Mutating a nanobody against a GntR-type helix-turn-helix protein

The nanobody covered a surface of helices, short strands and loops on an HTH gntR-type domain-containing protein from Bacteroidota. Basic and acidic side chains lay there alongside nonpolar ones.

Target sequence: MDFKTNKPIYQQIVDFCFSKILTHEWTADERIVSVRELSTQLAVNSRTVLKAYEYLQAEDIIYPERGMGFYLSKDAMKKVMKIQKKEFFENQLADLFNIMDLLGISMDEITERYNKLKNSSS

Starting nanobody: DVQLQESGGGSVQAGGSLTLSCTASGLYVRSLEMGWYRQAPGKERELIATITSRGRAKYKDSVQGRFIITRDNTGDNTKSTVTLQMNRLKPEDTAVYYCNTYDYVDEEETWGQGTRVTVSS

Structure prediction before any mutation:
């Protein structure tokens, strides 16, 4: 996993976890990778991984069971999709619109390109 | 190393209340799960309440609704204090109560010395 300098490491670990949820690699009500295992896998400090898991707990995306580890919540996918859609519309799309303004790209051109891609993938 | 200091035990009549306190001291104590076990005479030690680093409480059915665990992480970041408010006490609640921490990183527990609670009828 490549870490970026403009975002806290623990938040990047959260994004990694979001990706596992969105791709169904983590399954509702099943045990997820332990803090130590993920720390080893990503080559990051265990306490930083725990901080990421504390964020996920605060959002009710995972829940702890003493002696057993952490488990994915039943509603995790729904919550992650909500968070990620908000990030997309508030930040990624805003950046795209700014670039479109600078380059003089219209929404009509975006729509045409989207439709071409969609039709060619069948 | 985590160090635990407990207080608040004693004797009370049935229906009364007591408050137990436990302060954990050490590196990373704010990230630990904390809780209370109890051991009645001749019985196994049982977990009765836990509270996560973020303040979420869980209770054993026999104390649910009567006991309230809360956590104070304000101030010194090398200390964390939990409080167990025990209401509507019954003779069955008579036990030695142990404060406990659990570290999800190292999968280790730390135990307090225990404090005696006696509930007379």
């Amino acid at each position: 996993m490549d870490f970026k300098t403009n975002k806290p490491i623990y938040q990047q670990i959260v994004d990694f976890c979001f990706s596992k949820i969105l791709t169904h690699e983590w399954t509702a009500d099943e045990r997820i990778v332990s803090v130590r295992e993920l720390s080893t896998q990503l080559a990051v400090n265990s306490r930083t991984v725990l901080k990421a898991y504390e964020y996920l707990q605060a959002e009710d995306i995972i829940y702890p069971e003493r002696g057993m580890g952490f488990y994915l919540s039943k509603d995790a996918m729904k919550k992650v999709m909500k968070i990620q859609k908000k990030e997309f519309f508030e930040n990624q799309l805003a950046d795209l619109f700014n670039i479109m303004d600078l380059l003089g790209i219209s929404m009509d051109e975006i729509t045409e390109r989207y439709n071409k891609l969609k039709n060619s993938s069948s | 190393d985590v160090q635990l200091q407990e207080s608040g035990g004693g004797s009370v009549q049935a229906g009364g209340s007591l408050t137990l306190s436990c302060t954990a001291s050490g590196l990373y104590v704010r990230s630990l799960e904390m809780g209370w076990y109890r051991q009645a005479p001749g019985k196994e030690r049982e977990l009765i309440a836990t509270i996560t680093s973020r303040g979420r409480a869980k209770y054993k059915d026999s104390v649910q609704g009567r006991f309230i665990i809360t956590r104070d992480n304000t101030g010194d970041n090398t200390k964390s204090t939990v409080t167990l408010q025990m209401n509507r006490l019954k003779p069955e609640d008579t036990a030695v109560y142990y404060c406990n921490t659990y570290d999800y990183v190292d999968e280790e527990e730390t135990w307090g010395q225990g404090t005696r609670v006696t509930v007379s009828s």

All structures and binding outcomes here were computed, with no affinity measurements to back them. Residues were numbered sequentially along each chain, not by an antibody scheme. Each round mutated the working design, the best nanobody so far, and was judged against it.

Round 1 made Tyr102Leu in CDR3, where the tyrosine lay against target Arg66. The variant was predicted to bind far more weakly. It could not be placed reliably on the target, suggesting that leucine was a poor substitute for a flat ring beside the arginine.

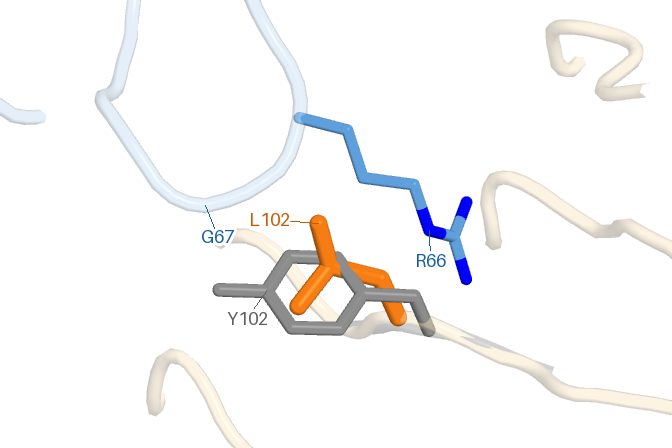
Tyr102Leu near target Arg66 and Gly67, with the old side chain gray, the new one orange and target residues blue. Only one of the repeated predictions is pictured each time, with dashes for its possible hydrogen bonds; the description keeps to bonds found in a majority of the models.

Round 2 combined Thr50Ile and Val105Ile. Thr50 grazed target Arg66, while Val105 touched target Arg47 and Leu50 and made a backbone hydrogen bond to Arg36. Predicted binding was about the same, and neither mutation was kept. Ile50 remained peripheral. Ile105 reached target Ser46 but lost the hydrogen bond, perhaps an even trade.

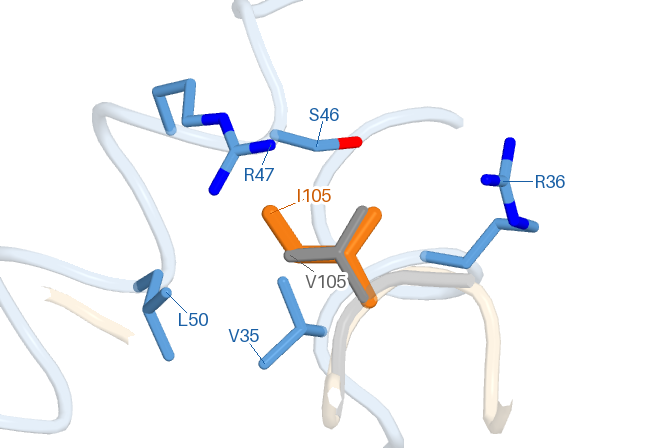
Val105Ile among target Arg36, Ser46, Arg47 and Leu50.

Round 3 paired Tyr102Leu with Asp103Lys, replacing the ring on target Arg66 and a salt bridge to target Arg47. By the model, this nanobody was far less likely to bind. No dependable pose emerged. Lysine may have repelled Arg47, but Tyr102Leu alone had already been very costly.

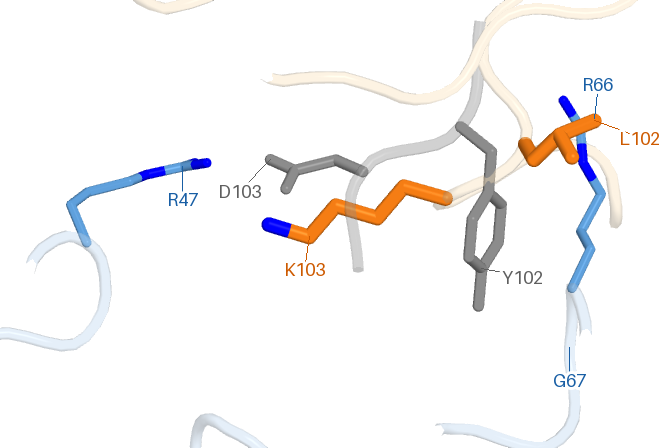
Tyr102Leu and Asp103Lys, overlaid on the earlier pose, with target Arg47, Arg66 and Gly67.

Round 4 tried Arg56Tyr and Tyr104Gly. Arg56 formed a salt bridge with target Asp60, and Tyr104 nestled against target Pro64, Arg66 and Phe70, hydrogen bonding to the Arg66 backbone. The pair was predicted to destabilize the complex severely, and its geometry became uncertain. Losing the ring, the charge or both could have been responsible.

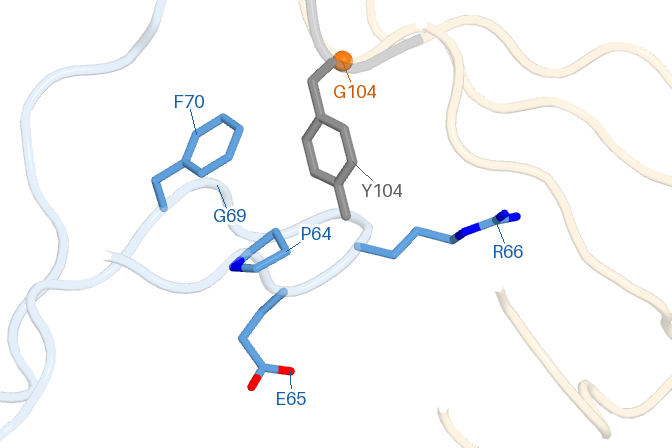
Tyr104Gly, overlaid on the earlier pose, with target Pro64, Arg66 and Phe70.

Round 5 introduced Glu33Asn and Ser53Lys. Glu33 had a salt bridge to target Arg66, and Ser53 a hydrogen bond to target Glu54. Binding was predicted to weaken greatly, with no trustworthy structure to inspect. Asparagine could not preserve the charge pair, although the lysine may also have contributed.

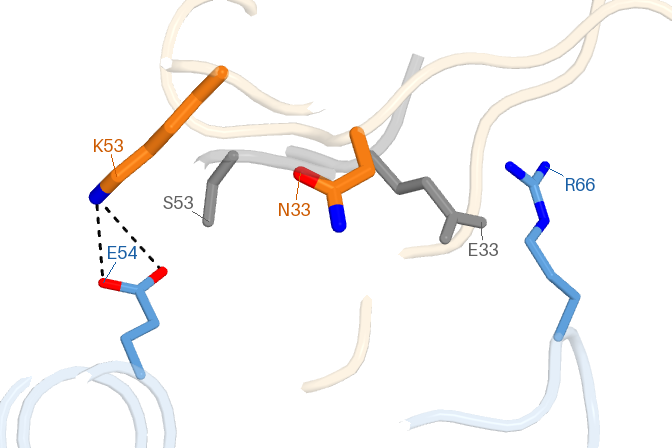
Ser53Lys and Glu33Asn with target Glu54 and Arg66.

Round 6 made Arg54Ser and Arg56Lys in CDR2. Binder Arg54 rested on target Glu54 and Ala58, and Arg56 paired with target Asp60. The variant was predicted to bind more tightly and became the working design. Ser54 still touched Ala58, and Lys56 kept the salt bridge. A long, charged side chain may have been unnecessary at binder position 54, but the two effects were not separated.

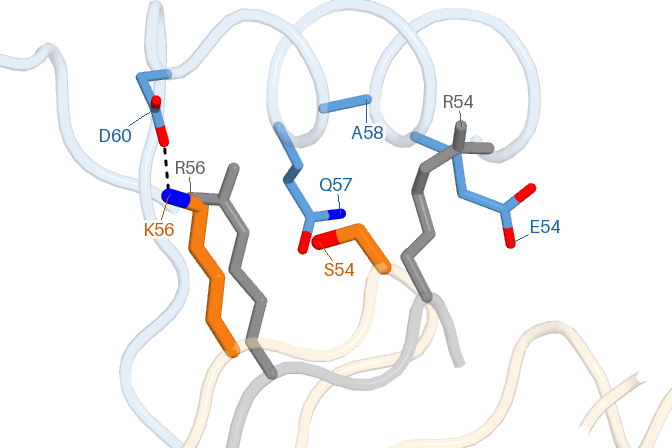
Arg56Lys and Arg54Ser with target Glu54, Gln57, Ala58 and Asp60.

Round 7 altered both tyrosines beside target Arg66, with Tyr102Phe and Tyr104Val. These mutations were predicted to diminish binding sharply. The model found no convincing arrangement, as in the earlier round that removed Tyr104. Valine probably could not replace that residue's broad packing and hydrogen bond, though Tyr102 lost its hydroxyl too.

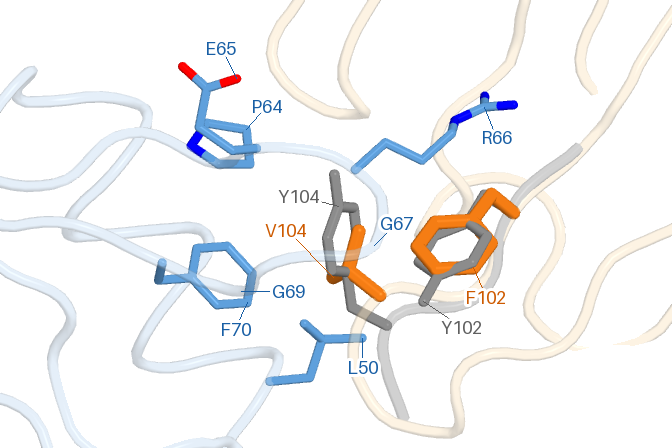
Tyr104Val and Tyr102Phe, overlaid on the earlier pose, with target Pro64, Arg66, Gly67 and Phe70.

Round 8 tested Glu33Asp and Lys58Asn. Glu33 lay against target Arg66, while binder Lys58 bonded to the backbone of target Pro64 and paired with Glu65. The variant was predicted to bind more weakly. Asp33 kept the salt bridge without the packing, Asn58 made no lasting contact, and binder Glu109 lost its bridge to Arg66. Both replacements may have been too short.

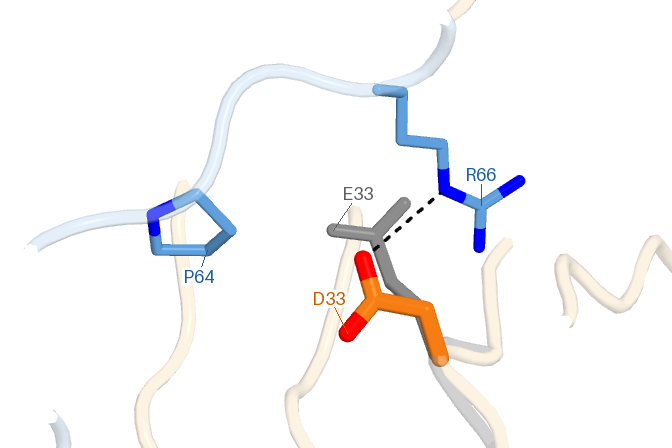
Glu33Asp with target Pro64 and Arg66.

Round 9 joined Thr52Gly to Tyr102Phe. Thr52 brushed target Gln57 and Pro64, and Tyr102 leaned on target Arg66. The changes were predicted to weaken binding. Phe102 still met Arg66, but binder Tyr104 no longer packed there, and Gly52 had no consistent partner. Either the missing hydroxyl or a more flexible CDR2 could have unsettled the fit.

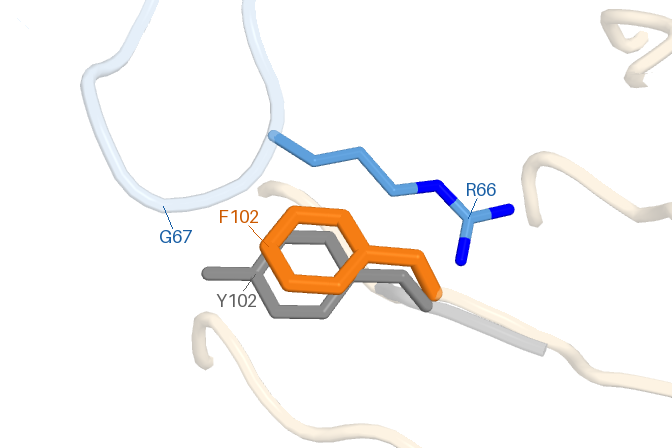
Tyr102Phe with target Arg66 and Gly67.

Round 10 made Tyr28Phe and Val105Ile. Both original residues touched target Arg47, and Val105 also contacted target Arg36, Ser46 and Leu50. Predicted binding hardly moved, so the working design stood. Both replacements preserved their contacts. Binder Asp103 lost its salt bridge to Arg47, which suggested that this bridge was dispensable.

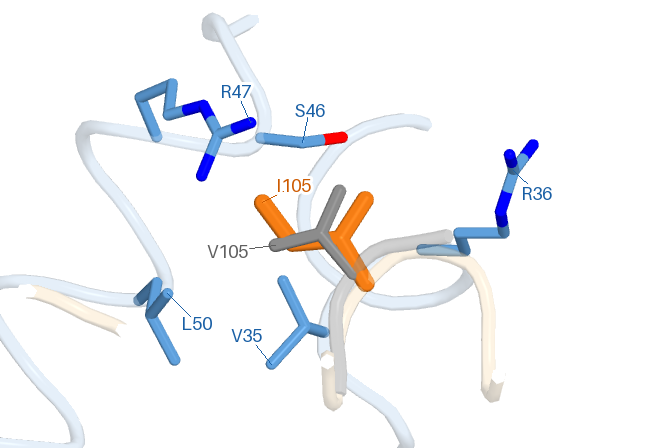
Val105Ile beside target Arg36, Ser46, Arg47 and Leu50.

Round 11 tested Ser53Lys alone, at a serine then in only light contact with target Glu54. The model rated the variant far less likely to bind. Lys53 gained a salt bridge to Glu54, and binder Val105 and Glu107 reached target Val35 and Arg31, respectively. However, the bonds from binder Lys56, Lys58 and Asp103 to target Asp60, Pro64 and Arg47 disappeared. Accommodating the long lysine apparently shifted the nanobody, costing more than the new bridge returned.

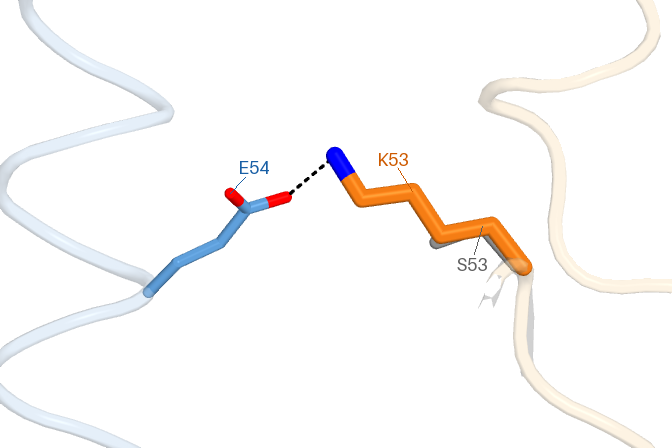
Ser53Lys with target Glu54, the old binder overlaid on the new pose.

Round 12 combined Ser53Thr and Asp106Glu. Ser53 skimmed target Glu54, while Asp106 formed salt bridges with target Arg36 and Arg47. Binding was predicted to stay essentially level, and the pair was not retained. Thr53 packed and hydrogen bonded with Glu54, whereas Glu106 scarcely reached either arginine. A gain may have offset a loss.

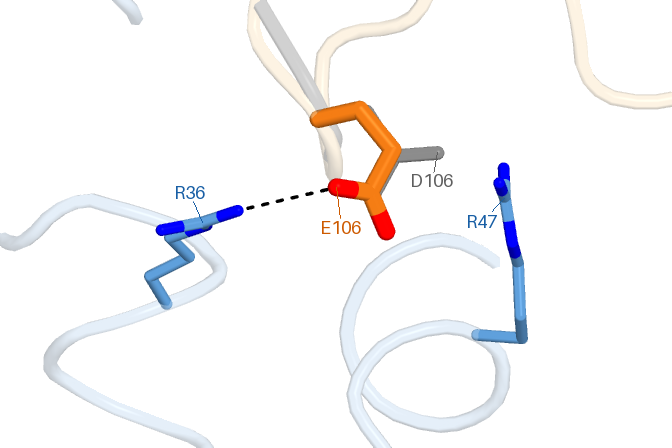
Asp106Glu with target Arg36 and Arg47.

Round 13 introduced Ser54Phe and Val105Ile. Ser54 touched target Ala58, and Val105 sat against target Ser46, Arg47 and Leu50 with its backbone bonded to Arg36. Together they were predicted to boost binding, and both were carried forward. Phe54 spread across target Glu54, Gln57 and Ala58. Ile105 kept the packing but not the hydrogen bond. Also lost were binder Glu33's packing on Arg66, Lys58's bond to Pro64 and Asp103's bridge to Arg47. Since earlier pairs containing Val105Ile had been neutral, wider coverage of the target helix was a plausible, though unisolated, cause.

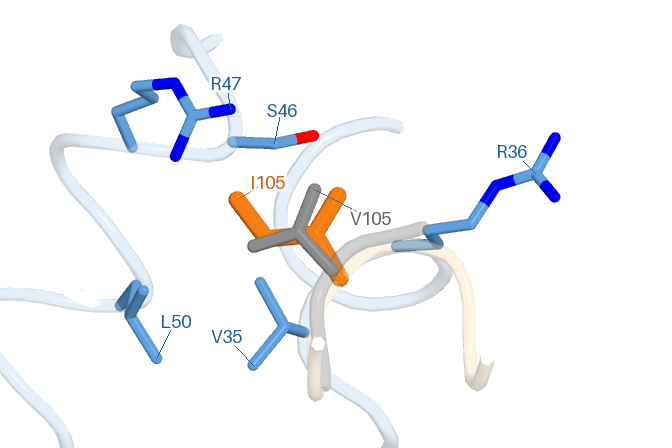
Val105Ile with target Val35, Arg36, Ser46, Arg47 and Leu50.

Round 14 tried Ser31Asn and Phe54Asp. Ser31 hydrogen bonded to target Arg47, and Phe54 covered target Glu54, Gln57 and Ala58. The complex was predicted to be strongly destabilized. Asn31 only grazed Arg47, and Asp54 held no stable contact. Binder Ser53 and Tyr102 lost hydrogen bonds and Glu109 its salt bridge, despite new contacts elsewhere. Repulsion between Asp54 and target Glu54 was a possible contributor.

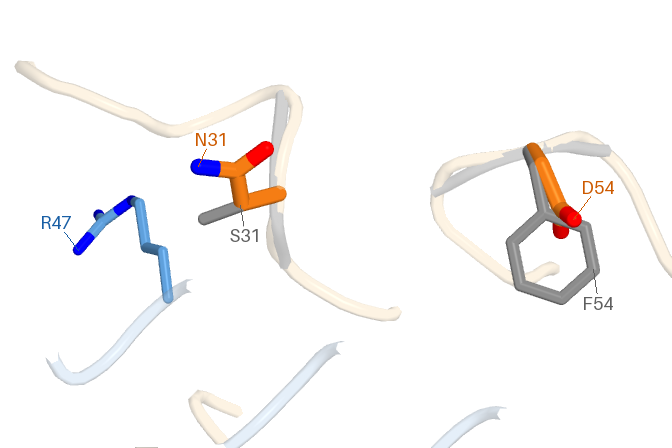
Phe54Asp and Ser31Asn with target Arg47, the old binder overlaid on the new pose.

Round 15 made Tyr28Gln and Glu33Val, replacing a ring against target Arg47 and a salt bridge to target Arg66. Much weaker binding was predicted, and no reliable pose was found. As in round 5, removing the acid beside Arg66 may have mattered, but a second mutation again clouded the cause.

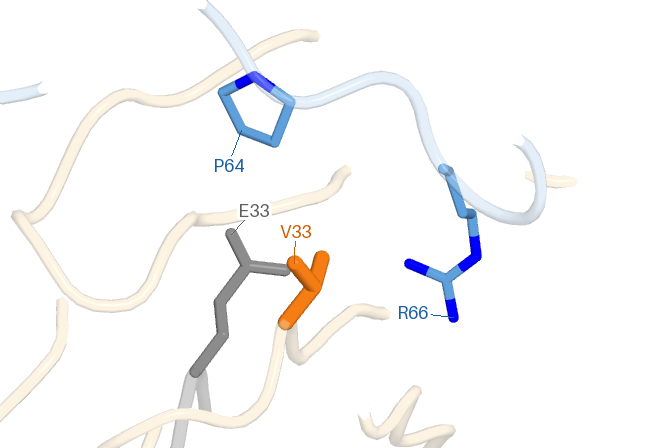
Glu33Val with target Pro64 and Arg66.

Round 16 made the single mutation Phe54Val, at the ring lying over target Glu54, Gln57 and Ala58. It was predicted to strengthen binding and entered the working design. Val54 touched the same residues. Binder Lys56 now packed against target Ala58, and binder Lys58 bonded to target Pro64 and Glu65. The smaller nonpolar side chain probably let CDR2 settle more closely.

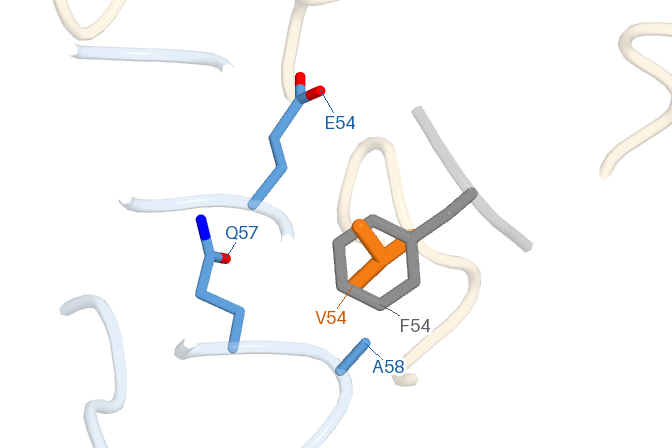
Phe54Val with target Glu54, Gln57 and Ala58.

Round 17 paired Val54Ile with Asn100Tyr. Val54 occupied that same helical patch, and Asn100 hydrogen bonded to target Arg66. The pair was predicted to diminish binding and was dropped. Ile54 kept valine's contacts. Tyr100 packed against Arg66 and binder Tyr37 gained a hydrogen bond to it, but Glu33 lost its salt bridge. The bulky tyrosine may have disturbed the arginine's surroundings, though a cost from isoleucine was not excluded.

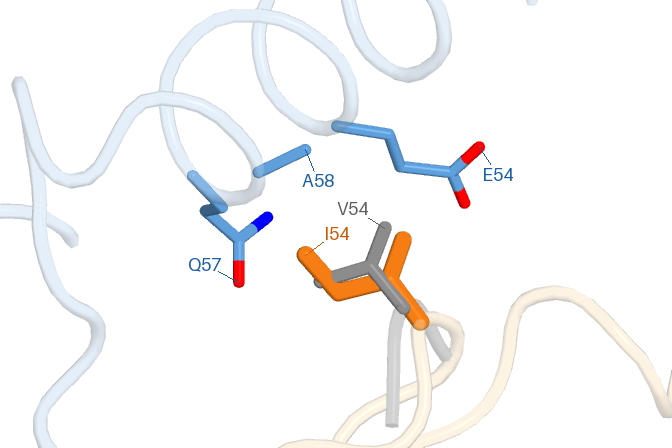
Val54Ile with target Glu54, Gln57 and Ala58.

The best design overall came from round 16. It differed from the start by Arg54Val, Arg56Lys and Val105Ile, and was predicted to bind far more tightly, with a confidently modelled interface.

Final nanobody: DVQLQESGGGSVQAGGSLTLSCTASGLYVRSLEMGWYRQAPGKERELIATITSVGKAKYKDSVQGRFIITRDNTGDNTKSTVTLQMNRLKPEDTAVYYCNTYDYIDEEETWGQGTRVTVSS

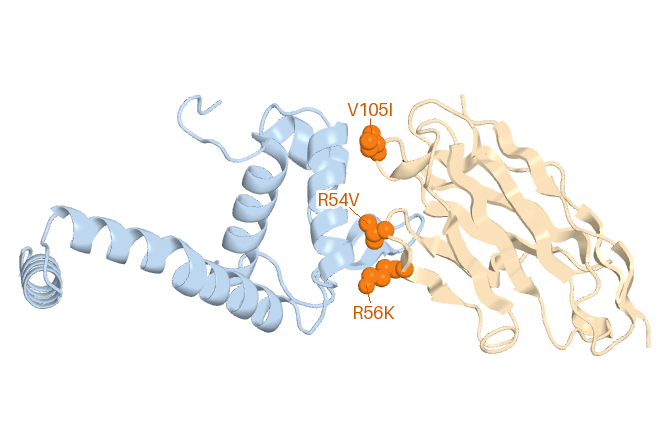
The final complex, with the target pale blue, the binder pale orange and side chains that differ from the start as orange spheres.

The predictions favored a binder that surrounded target Arg66, with tyrosines at 102 and 104, glutamates at 33 and 109, and a small hydrogen-bonding asparagine at 100. Of these, only Tyr102 was mutated alone, so the case for the others rested on paired mutations or contacts. In CDR2, they favored a small hydroxyl side chain at 53, a compact nonpolar one at 54, and lysines at 56 and 58 to meet target Asp60 and Glu65. Around target Arg47, they accepted tyrosine or phenylalanine at binder position 28 and valine or isoleucine at 105, with Asp106 pairing with target Arg36.

The predictions argued against removing the rings at 102 and 104, shortening or neutralizing Glu33, and placing an acid at 54 or a bulky ring at 100. They also disfavored lysine at 53, where a new salt bridge came at the expense of contacts across the interface.